# A nanobody against the Leptolinea ribonuclease P protein

An arginine projected from a helix at this binding site, right beside an oppositely charged aspartate. The target was the protein component of ribonuclease P from Leptolinea, possibly a single domain of it, and the binder was a nanobody (VHH). All structures and binding outcomes here came from computation, and none was measured.

Target sequence: MKRRFRLTRSNDIKRVRRAGKSYAHPLVVLVVSTASENTHRIAIITGKSVGGAVERNLIRRRLRAICDHLLPEMKPGFEAVLIARGPSQKAEFRDLENVVSSVFQRAGLINISNG

Starting nanobody: QVQLQESGGGLVQAGDSLRLSCTTSGSTFSRLTMGWFRQAPGEEREFGASIFSSGLTFYADSVKGRFTISRDNAKNTVYLQMNSLKAEDTAVYYCAASERFAGYDTEDAGYWGQGTQVTVSS

Computed backbone of the complex, before any changes:
Amino acid sequence: MKRRFRLTRSNDIKRVRRAGKSYAHPLVVLVVSTASENTHRIAIITGKSVGGAVERNLIRRRLRAICDHLLPEMKPGFEAVLIARGPSQKAEFRDLENVVSSVFQRAGLINISNG
Amino acid sequence: QVQLQESGGGLVQAGDSLRLSCTTSGSTFSRLTMGWFRQAPGEEREFGASIFSSGLTFYADSVKGRFTISRDNAKNTVYLQMNSLKAEDTAVYYCAASERFAGYDTEDAGYWGQGTQVTVSS
């Protein structure tokens, strides 16, 4: 994911997690705040429930790759935190891709047809 | 096109077991996420269980431990084994599918079956 699309400042991440609207799935949670700028920024978080450092890094890389695939479809004007949950360690890449797409669609940030 | 056909519904007594089946046609079954939803009279359709193409499963809290979803890719069929049935399980049960279905919300499903009635009497 290009640097311009990353949410990196700790205070910004805390603000979004605290005040944003949550869209949950057993594999991930997406927390979204609106932003006034014509851009979007995403932080990816993996907690200890996902596993050790190796497992957390693998899941982070997969979620980053999925977000990169979705970037062309994303509407601007938001900041988001994508949080991996423990079961995401057991998911195949396609399962994660479908789930991440779904939570972004539920949040109104992309529009994906089922055809 | 994907077409779904449920079967196996019926009238049973509380405590009984019942197995629902949903057979697919028209698309590659192995790529589909499959789910079971249910709708009681006067209620909204609610999530019951789902199974990803990978075999990973999810359940609503109300059925966890009693219902088991499974799939047989050779038969293009998904199953719902319902054990320890209760009167509140009475509903029309719907099979749902999509290649992009996350297996959780009705709005994610691309295809629906016509439903099969399950009635649990006390």
């Amino acid at each position: 994911m290009k640097r311009r699309f990353r949410l990196t400042r700790s205070n910004d991440i805390k603000r979004v997690r605290r005040a944003g609207k949550s869209y949950a799935h057993p594999l991930v949670v997406l927390v979204v705040s609106t932003a006034s700028e014509n851009t979007h920024r995403i932080a990816i978080i993996t907690g200890k429930s996902v596993g050790g450092a190796v497992e957390r890094n693998l899941i982070r890389r997969r979620l980053r790759a999925i977000c990169d695939h979705l970037l062309p479809e994303m509407k601007p004007g938001f900041e988001a935190v994508l949080i991996a949950r423990g079961p995401s360690q057991k998911a195949e890449f396609r399962d994660l891709e479908n789930v991440v797409s779904s939570v972004f669609q539920r949040a109104g940030l992309i529009n994906i047809s089922n055809g | 096109q994907v077409q779904l056909q449920e079967s196996g519904g019926g009238l049973v007594q509380a405590g009984d077991s019942l197995r629902l089946s949903c057979t697919t046609s028209g698309s590659t079954f192995s790529r589909l996420t499959m789910g079971w939803f249910r709708q009681a009279p006067g209620e909204e359709r609610e999530f019951g269980a789902s199974i990803f193409s990978s075999g990973l499963t999810f359940y609503a809290d109300s059925v966890k431990g009693r219902f088991t979803i499974s799939r047989d890719n050779a038969k293009n069929t998904v199953y719902l084994q319902m054990n320890s049935l209760k009167a509140e399980d009475t509903a029309v049960y719907y099979c749902a599918a999509s290649e992009r279905f996350a297996g959780y919300d009705t709005e994610d499903a691309g295809y629906w079956g016509q439903g099969t009635q399950v009635t649990v009497s006390s």

Numbering runs sequentially along each chain rather than following an antibody scheme. Residues belong to the nanobody unless marked as the target's. Each variant was built on and compared with the current lead, the best design up to that point.

## The helix face and its edges

F52P replaced a CDR2 phenylalanine that lay against Asp95 and Val99 of the target's helix. Predicted affinity fell, and no reliable pose emerged. Proline probably could not cover the same surface, and it also constrains the backbone.

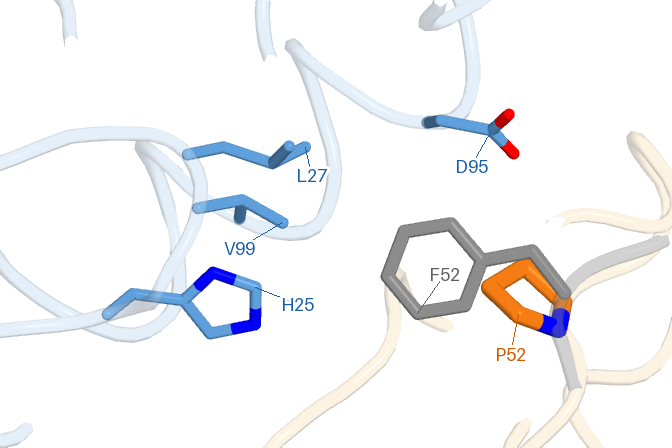
F52P overlaid on the lead's pose near target His25, Leu27, Asp95 and Val99, with the old side chain gray, the new one orange and target residues blue. These views use one predicted model apiece and draw its polar contacts as dashes; some don't hold up in repeat predictions, and the text doesn't count them.

E107V changed a CDR3 glutamate that only grazed target Asn114. The calculation favored it, and it became the current lead. Val107 made a backbone hydrogen bond to that asparagine. Such a bond does not require valine, so the benefit may have come from shedding a charge with no partner.

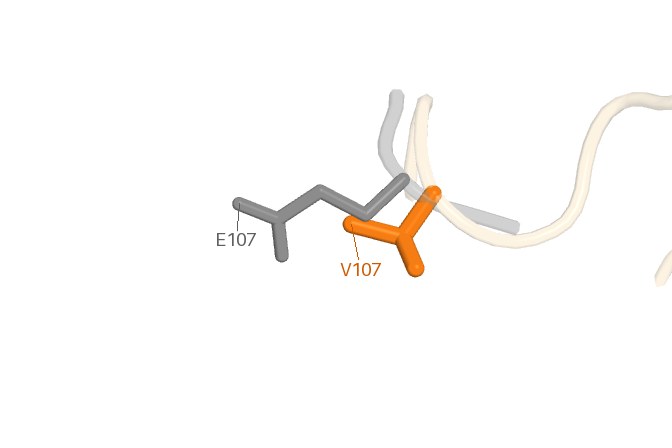
E107V, with no target residue close enough to be drawn.

In CDR2, S54A altered a serine that rested on target Glu92 and hydrogen-bonded to target Asp95. This variant was expected to be a stronger binder and was carried forward. Ala54 kept only the Glu92 contact, while Phe52 reached target Leu27 and Leu56 reached target Lys90. Phe58 lost target Leu27, and Asp108 lost its backbone bond to target Asn114. The altered packing apparently outweighed the missing hydrogen bonds.

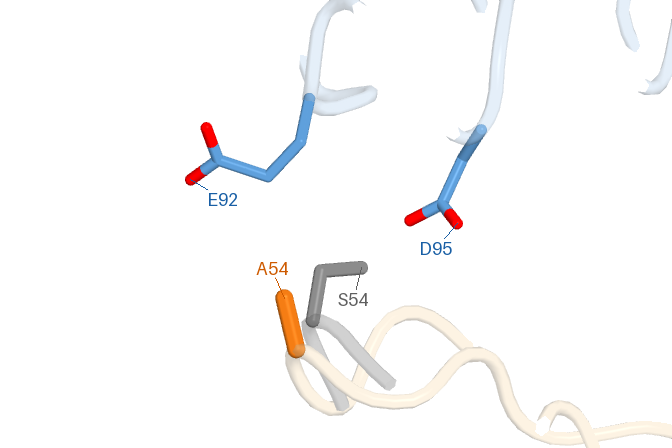
S54A beside target Glu92 and Asp95.

F52R put a positive charge in place of the ring, which now touched target Leu27, Asp95 and Val99. It was strongly disfavored by the calculation and could not be placed with confidence. Although arginine can pair with aspartate, burying it beside leucine and valine was probably costly.

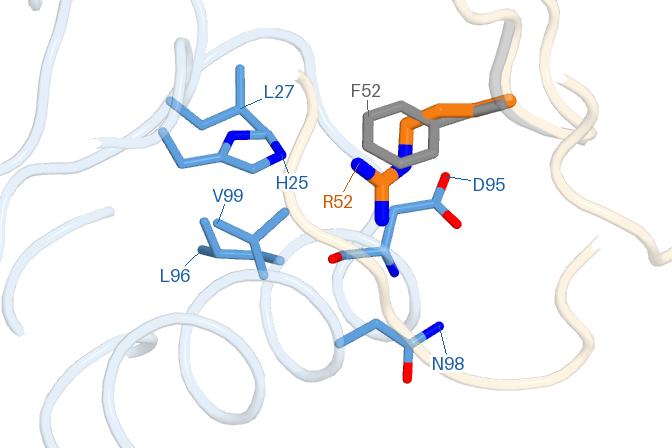
F52R overlaid on the lead's pose near target His25, Leu27, Asp95, Leu96, Asn98 and Val99.

## Around target Arg94

Glu99 in CDR3 formed a salt bridge with target Arg94 and backbone hydrogen bonds with target Arg94 and Asn98. E99Q, which removed its charge, was predicted to weaken binding greatly. Gln99 retained only the Asn98 bond, although Phe58 regained target Leu27. The ion pair seemed to help anchor the loop.

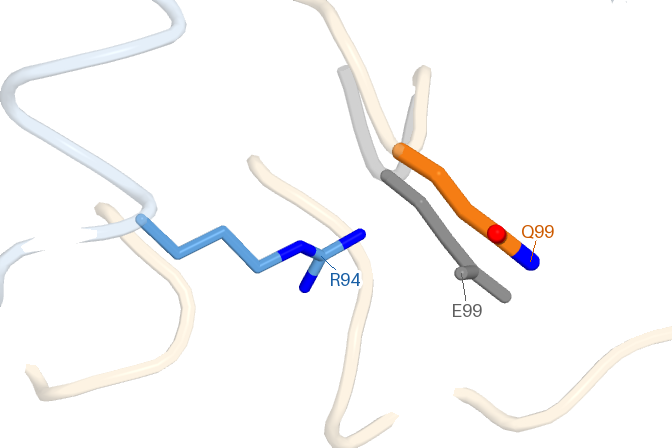
E99Q beside target Arg94.

E99D kept the charge that engaged target Arg94 but shortened the side chain by one carbon. Predicted affinity dropped sharply, leaving no dependable pose. Together, the two variants suggested that this position needed both glutamate's charge and its reach.

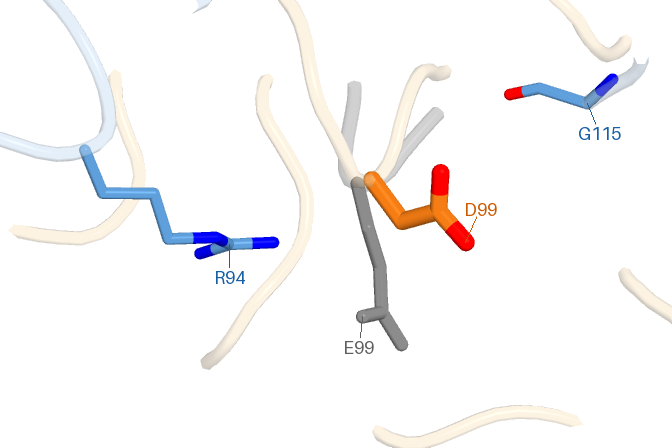
E99D overlaid on the lead's pose near target Arg94 and Gly115.

R31E reversed the charge of a CDR1 arginine that had a backbone hydrogen bond to target Arg94. The predicted effect was strongly negative, and the binding mode became uncertain. An acid might seem the better neighbor for arginine, and the contacts did not explain this result.

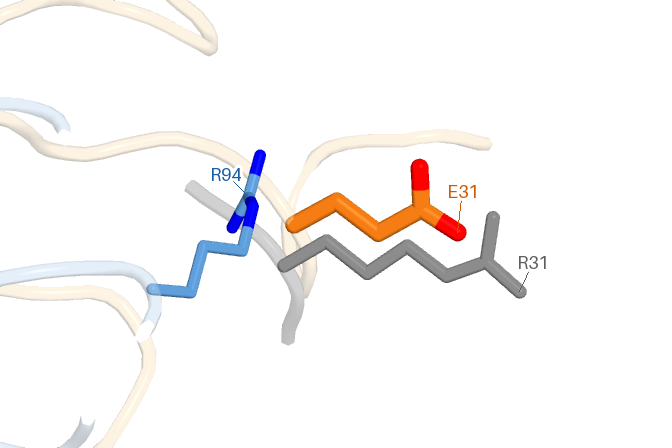
R31E beside target Arg94.

## The target's histidine–proline patch

F58L exchanged a CDR2 ring that sat on target His25 and Pro26 for a smaller hydrophobic group. Predicted affinity rose, making this the current lead. Leu58 touched only the proline, and contact with target Leu27 passed from Phe52 to Leu56. Ser53 also gained hydrogen bonds to target Arg94 and Asp95, so the reduced bulk may have let CDR2 settle against the helix.

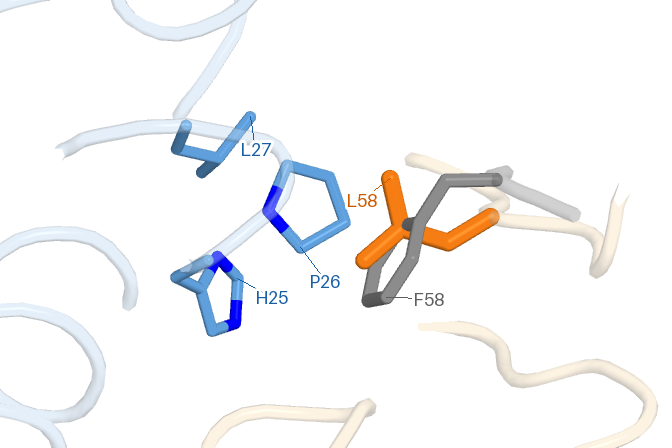
F58L beside target His25, Pro26 and Leu27.

## CDR3 near target Asn98

R100V shortened an arginine that lightly brushed target Asn98 and the tail from Ile112 to Gly115. The variant was expected to be a much weaker binder. Val100 just skimmed target Asn98 and Ser102, Ser53 lost its bond to target Asp95, and Val107 no longer rested on target Gln105. The arginine may have helped position CDR3 despite its light contacts.

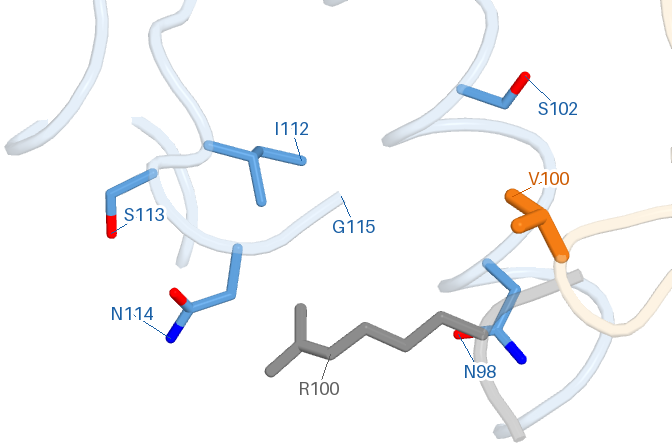
R100V among target Asn98, Ser102, Ile112, Ser113, Asn114 and Gly115.

F101H introduced a smaller, polar ring where Phe101 made only marginal contact with target Asn98. The calculation heavily disfavored it and gave no trustworthy pose. So faint a contact could not account for this, and the phenylalanine may instead have supported the loop's shape.

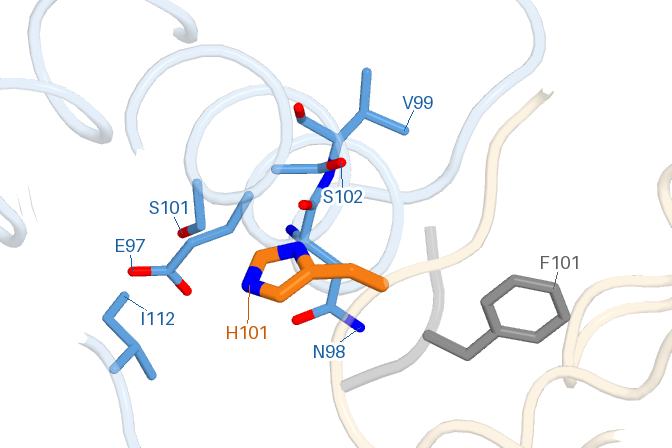
F101H overlaid on the lead's pose near target Glu97, Asn98, Val99, Ser101, Ser102 and Ile112.

## CDR2 along the helix

F52M offered a flexible hydrophobic chain in place of the ring on target Asp95 and Val99. Predicted affinity fell steeply, with no well-defined pose. Hydrophobicity alone was apparently insufficient without a flat, rigid surface.

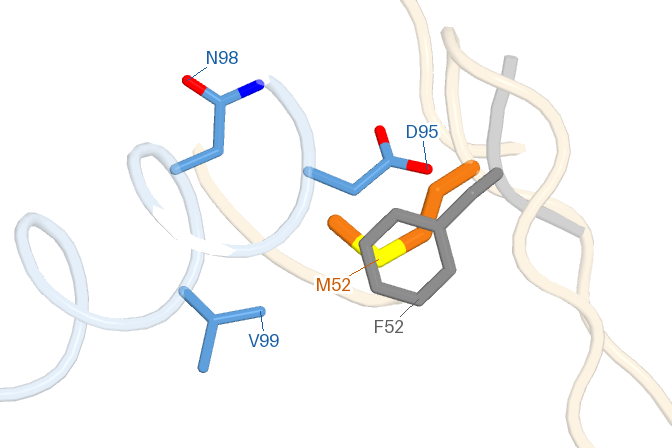
F52M beside target Asp95, Asn98 and Val99.

Leu56 nestled against target Leu27, Lys90 and Ala91, and L56S made it small and polar. The mutation was predicted to weaken binding severely, and no convincing complex formed. Serine probably left this largely nonpolar patch, which included the lysine's carbon chain, uncovered.

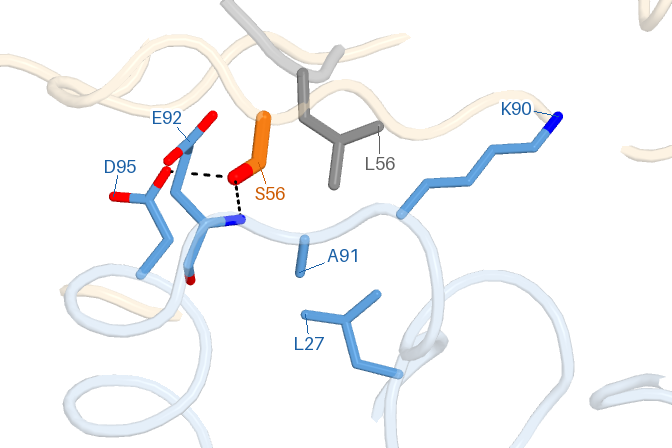
L56S among target Leu27, Lys90, Ala91, Glu92 and Asp95.

S53E placed an acid where serine hydrogen-bonded to target Arg94 and Asp95. Its predicted effect was large and negative, and the pose was unresolved. Glutamate could attract the arginine, but it was probably too bulky and too close to the aspartate.

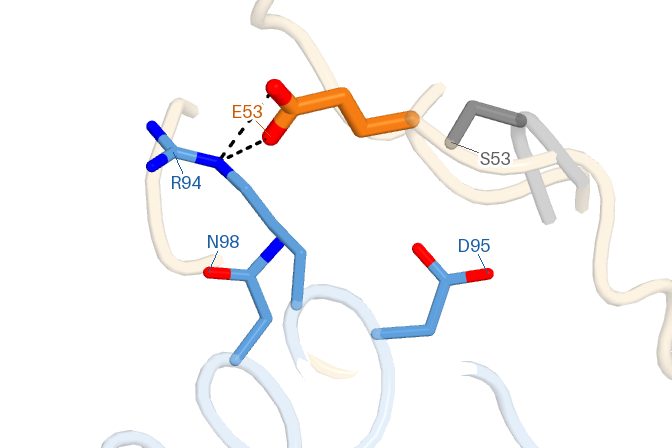
S53E beside target Arg94, Asp95 and Asn98.

## Around target Val99

A102G removed the methyl group from a CDR3 alanine that touched target Val99 and made a backbone hydrogen bond to target His25. The variant was expected to bind more weakly. Gly102 kept the bond but lost the valine contact. Phe52 gained target Asn98 and Ala54 gained target Arg94 and Asp95, while Arg31, Ser53 and Leu56 each lost a contact. The methyl likely filled a small gap and steadied the loop.

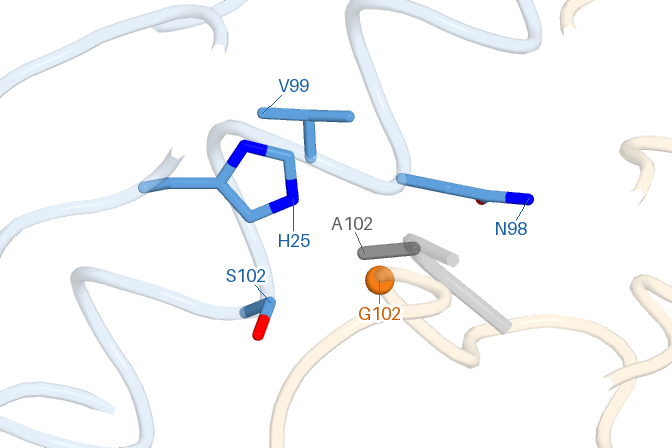
A102G among target His25, Asn98, Val99 and Ser102.

A102I enlarged the same alanine, between target His25 and Val99. Predicted affinity plunged, and no pose could be assigned reliably. The gap seemed to have room for a methyl but not for a branched chain.

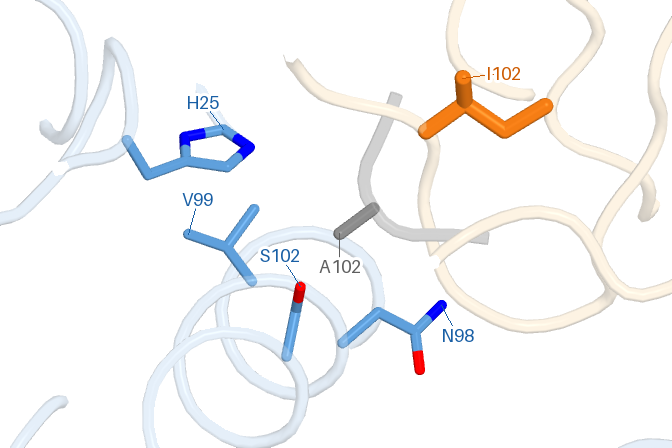
A102I overlaid on the lead's pose near target His25, Asn98, Val99 and Ser102.

F52Y added a hydroxyl to the ring lying on target Asp95 and Val99. It was disfavored by the calculation. Tyr52 kept both contacts, reached target Asn98 and hydrogen-bonded to target His25, but the nanobody shifted. Thr33 gained a bond to target Asn98, and Ser53 now held target Asp95 through a backbone bond and gained another to Arg94. Arg31 lost target Arg94, and Leu56 lost target Lys90. Accommodating the hydroxyl apparently cost more than the new bonds returned.

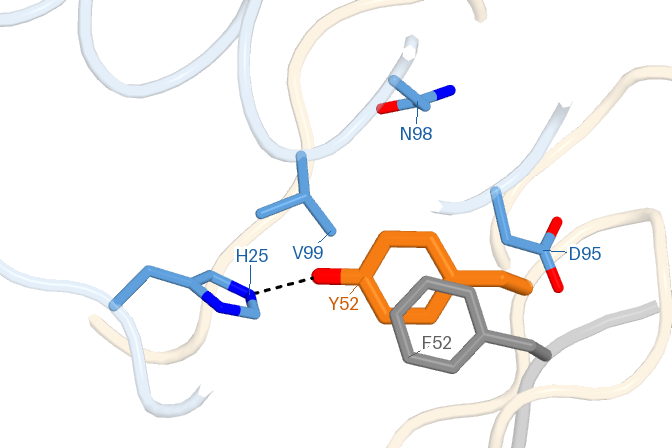
F52Y among target His25, Asp95, Asn98 and Val99.

## The aromatic residues of CDR3 and CDR2

F101L substituted an aliphatic group for the ring that grazed target Asn98. This was predicted to weaken binding markedly, and the placement was unreliable. As with histidine, direct contacts offered little explanation, though both results fitted a structural need for phenylalanine.

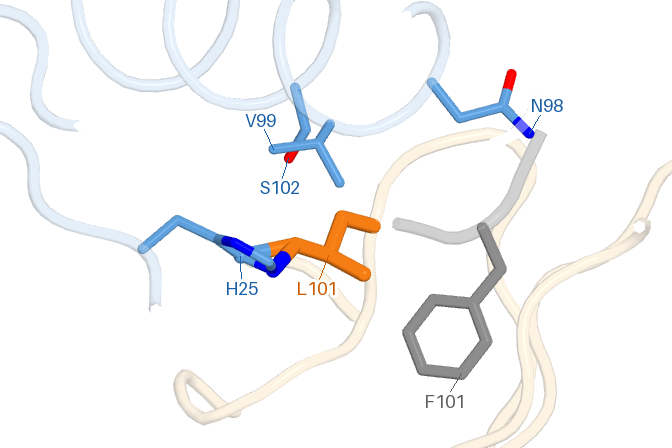
F101L overlaid on the lead's pose near target His25, Asn98, Val99 and Ser102.

F52N put a short amide in place of the ring covering target Asp95 and Val99. The predicted effect was strongly negative, with no credible pose. Asparagine was probably too small and polar to cover the valine.

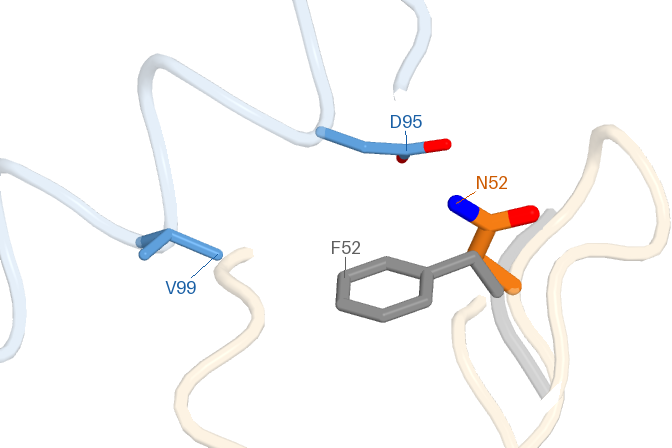
F52N beside target Asp95 and Val99.

## The resulting interface

The best design was S54A/F58L/E107V. It was expected to be a much stronger binder than the starting nanobody, and its interface was predicted with confidence.

Final nanobody: QVQLQESGGGLVQAGDSLRLSCTTSGSTFSRLTMGWFRQAPGEEREFGASIFSAGLTLYADSVKGRFTISRDNAKNTVYLQMNSLKAEDTAVYYCAASERFAGYDTVDAGYWGQGTQVTVSS

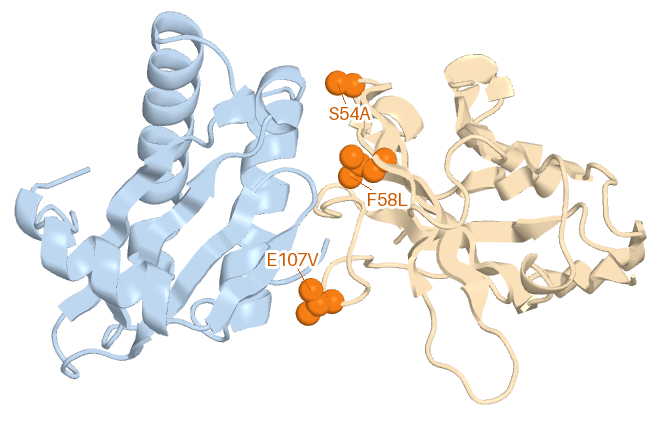
The final complex, with the target pale blue, the nanobody pale orange and the side chains that differ from the start as orange spheres.

The predictions favored close-fitting hydrophobic side chains: phenylalanine at 52 and alanine at 102 against target Val99, and leucine at 56 on target Leu27, Lys90 and Ala91. Around the edges they preferred alanine at 54, leucine at 58 and valine at 107, which ended up against target Gln105 and Arg106.

Near target Arg94, Asp95 and Asn98, they favored a small serine at 53 and a full-length glutamate at 99, although the final model retained only that glutamate's backbone bond to Asn98. Tyr104 on target His25 and Pro26, Asp105 paired with target Arg106, and Asp108 bonded to target Ser102 also carried the interface but were never varied.

The calculations argued against adding acids at 31 or 53 merely because a target arginine was nearby, resizing Ala102, or trading Phe52's fit for extra hydrogen bonds. They also favored keeping Arg100 and Phe101, however little those residues touched the target.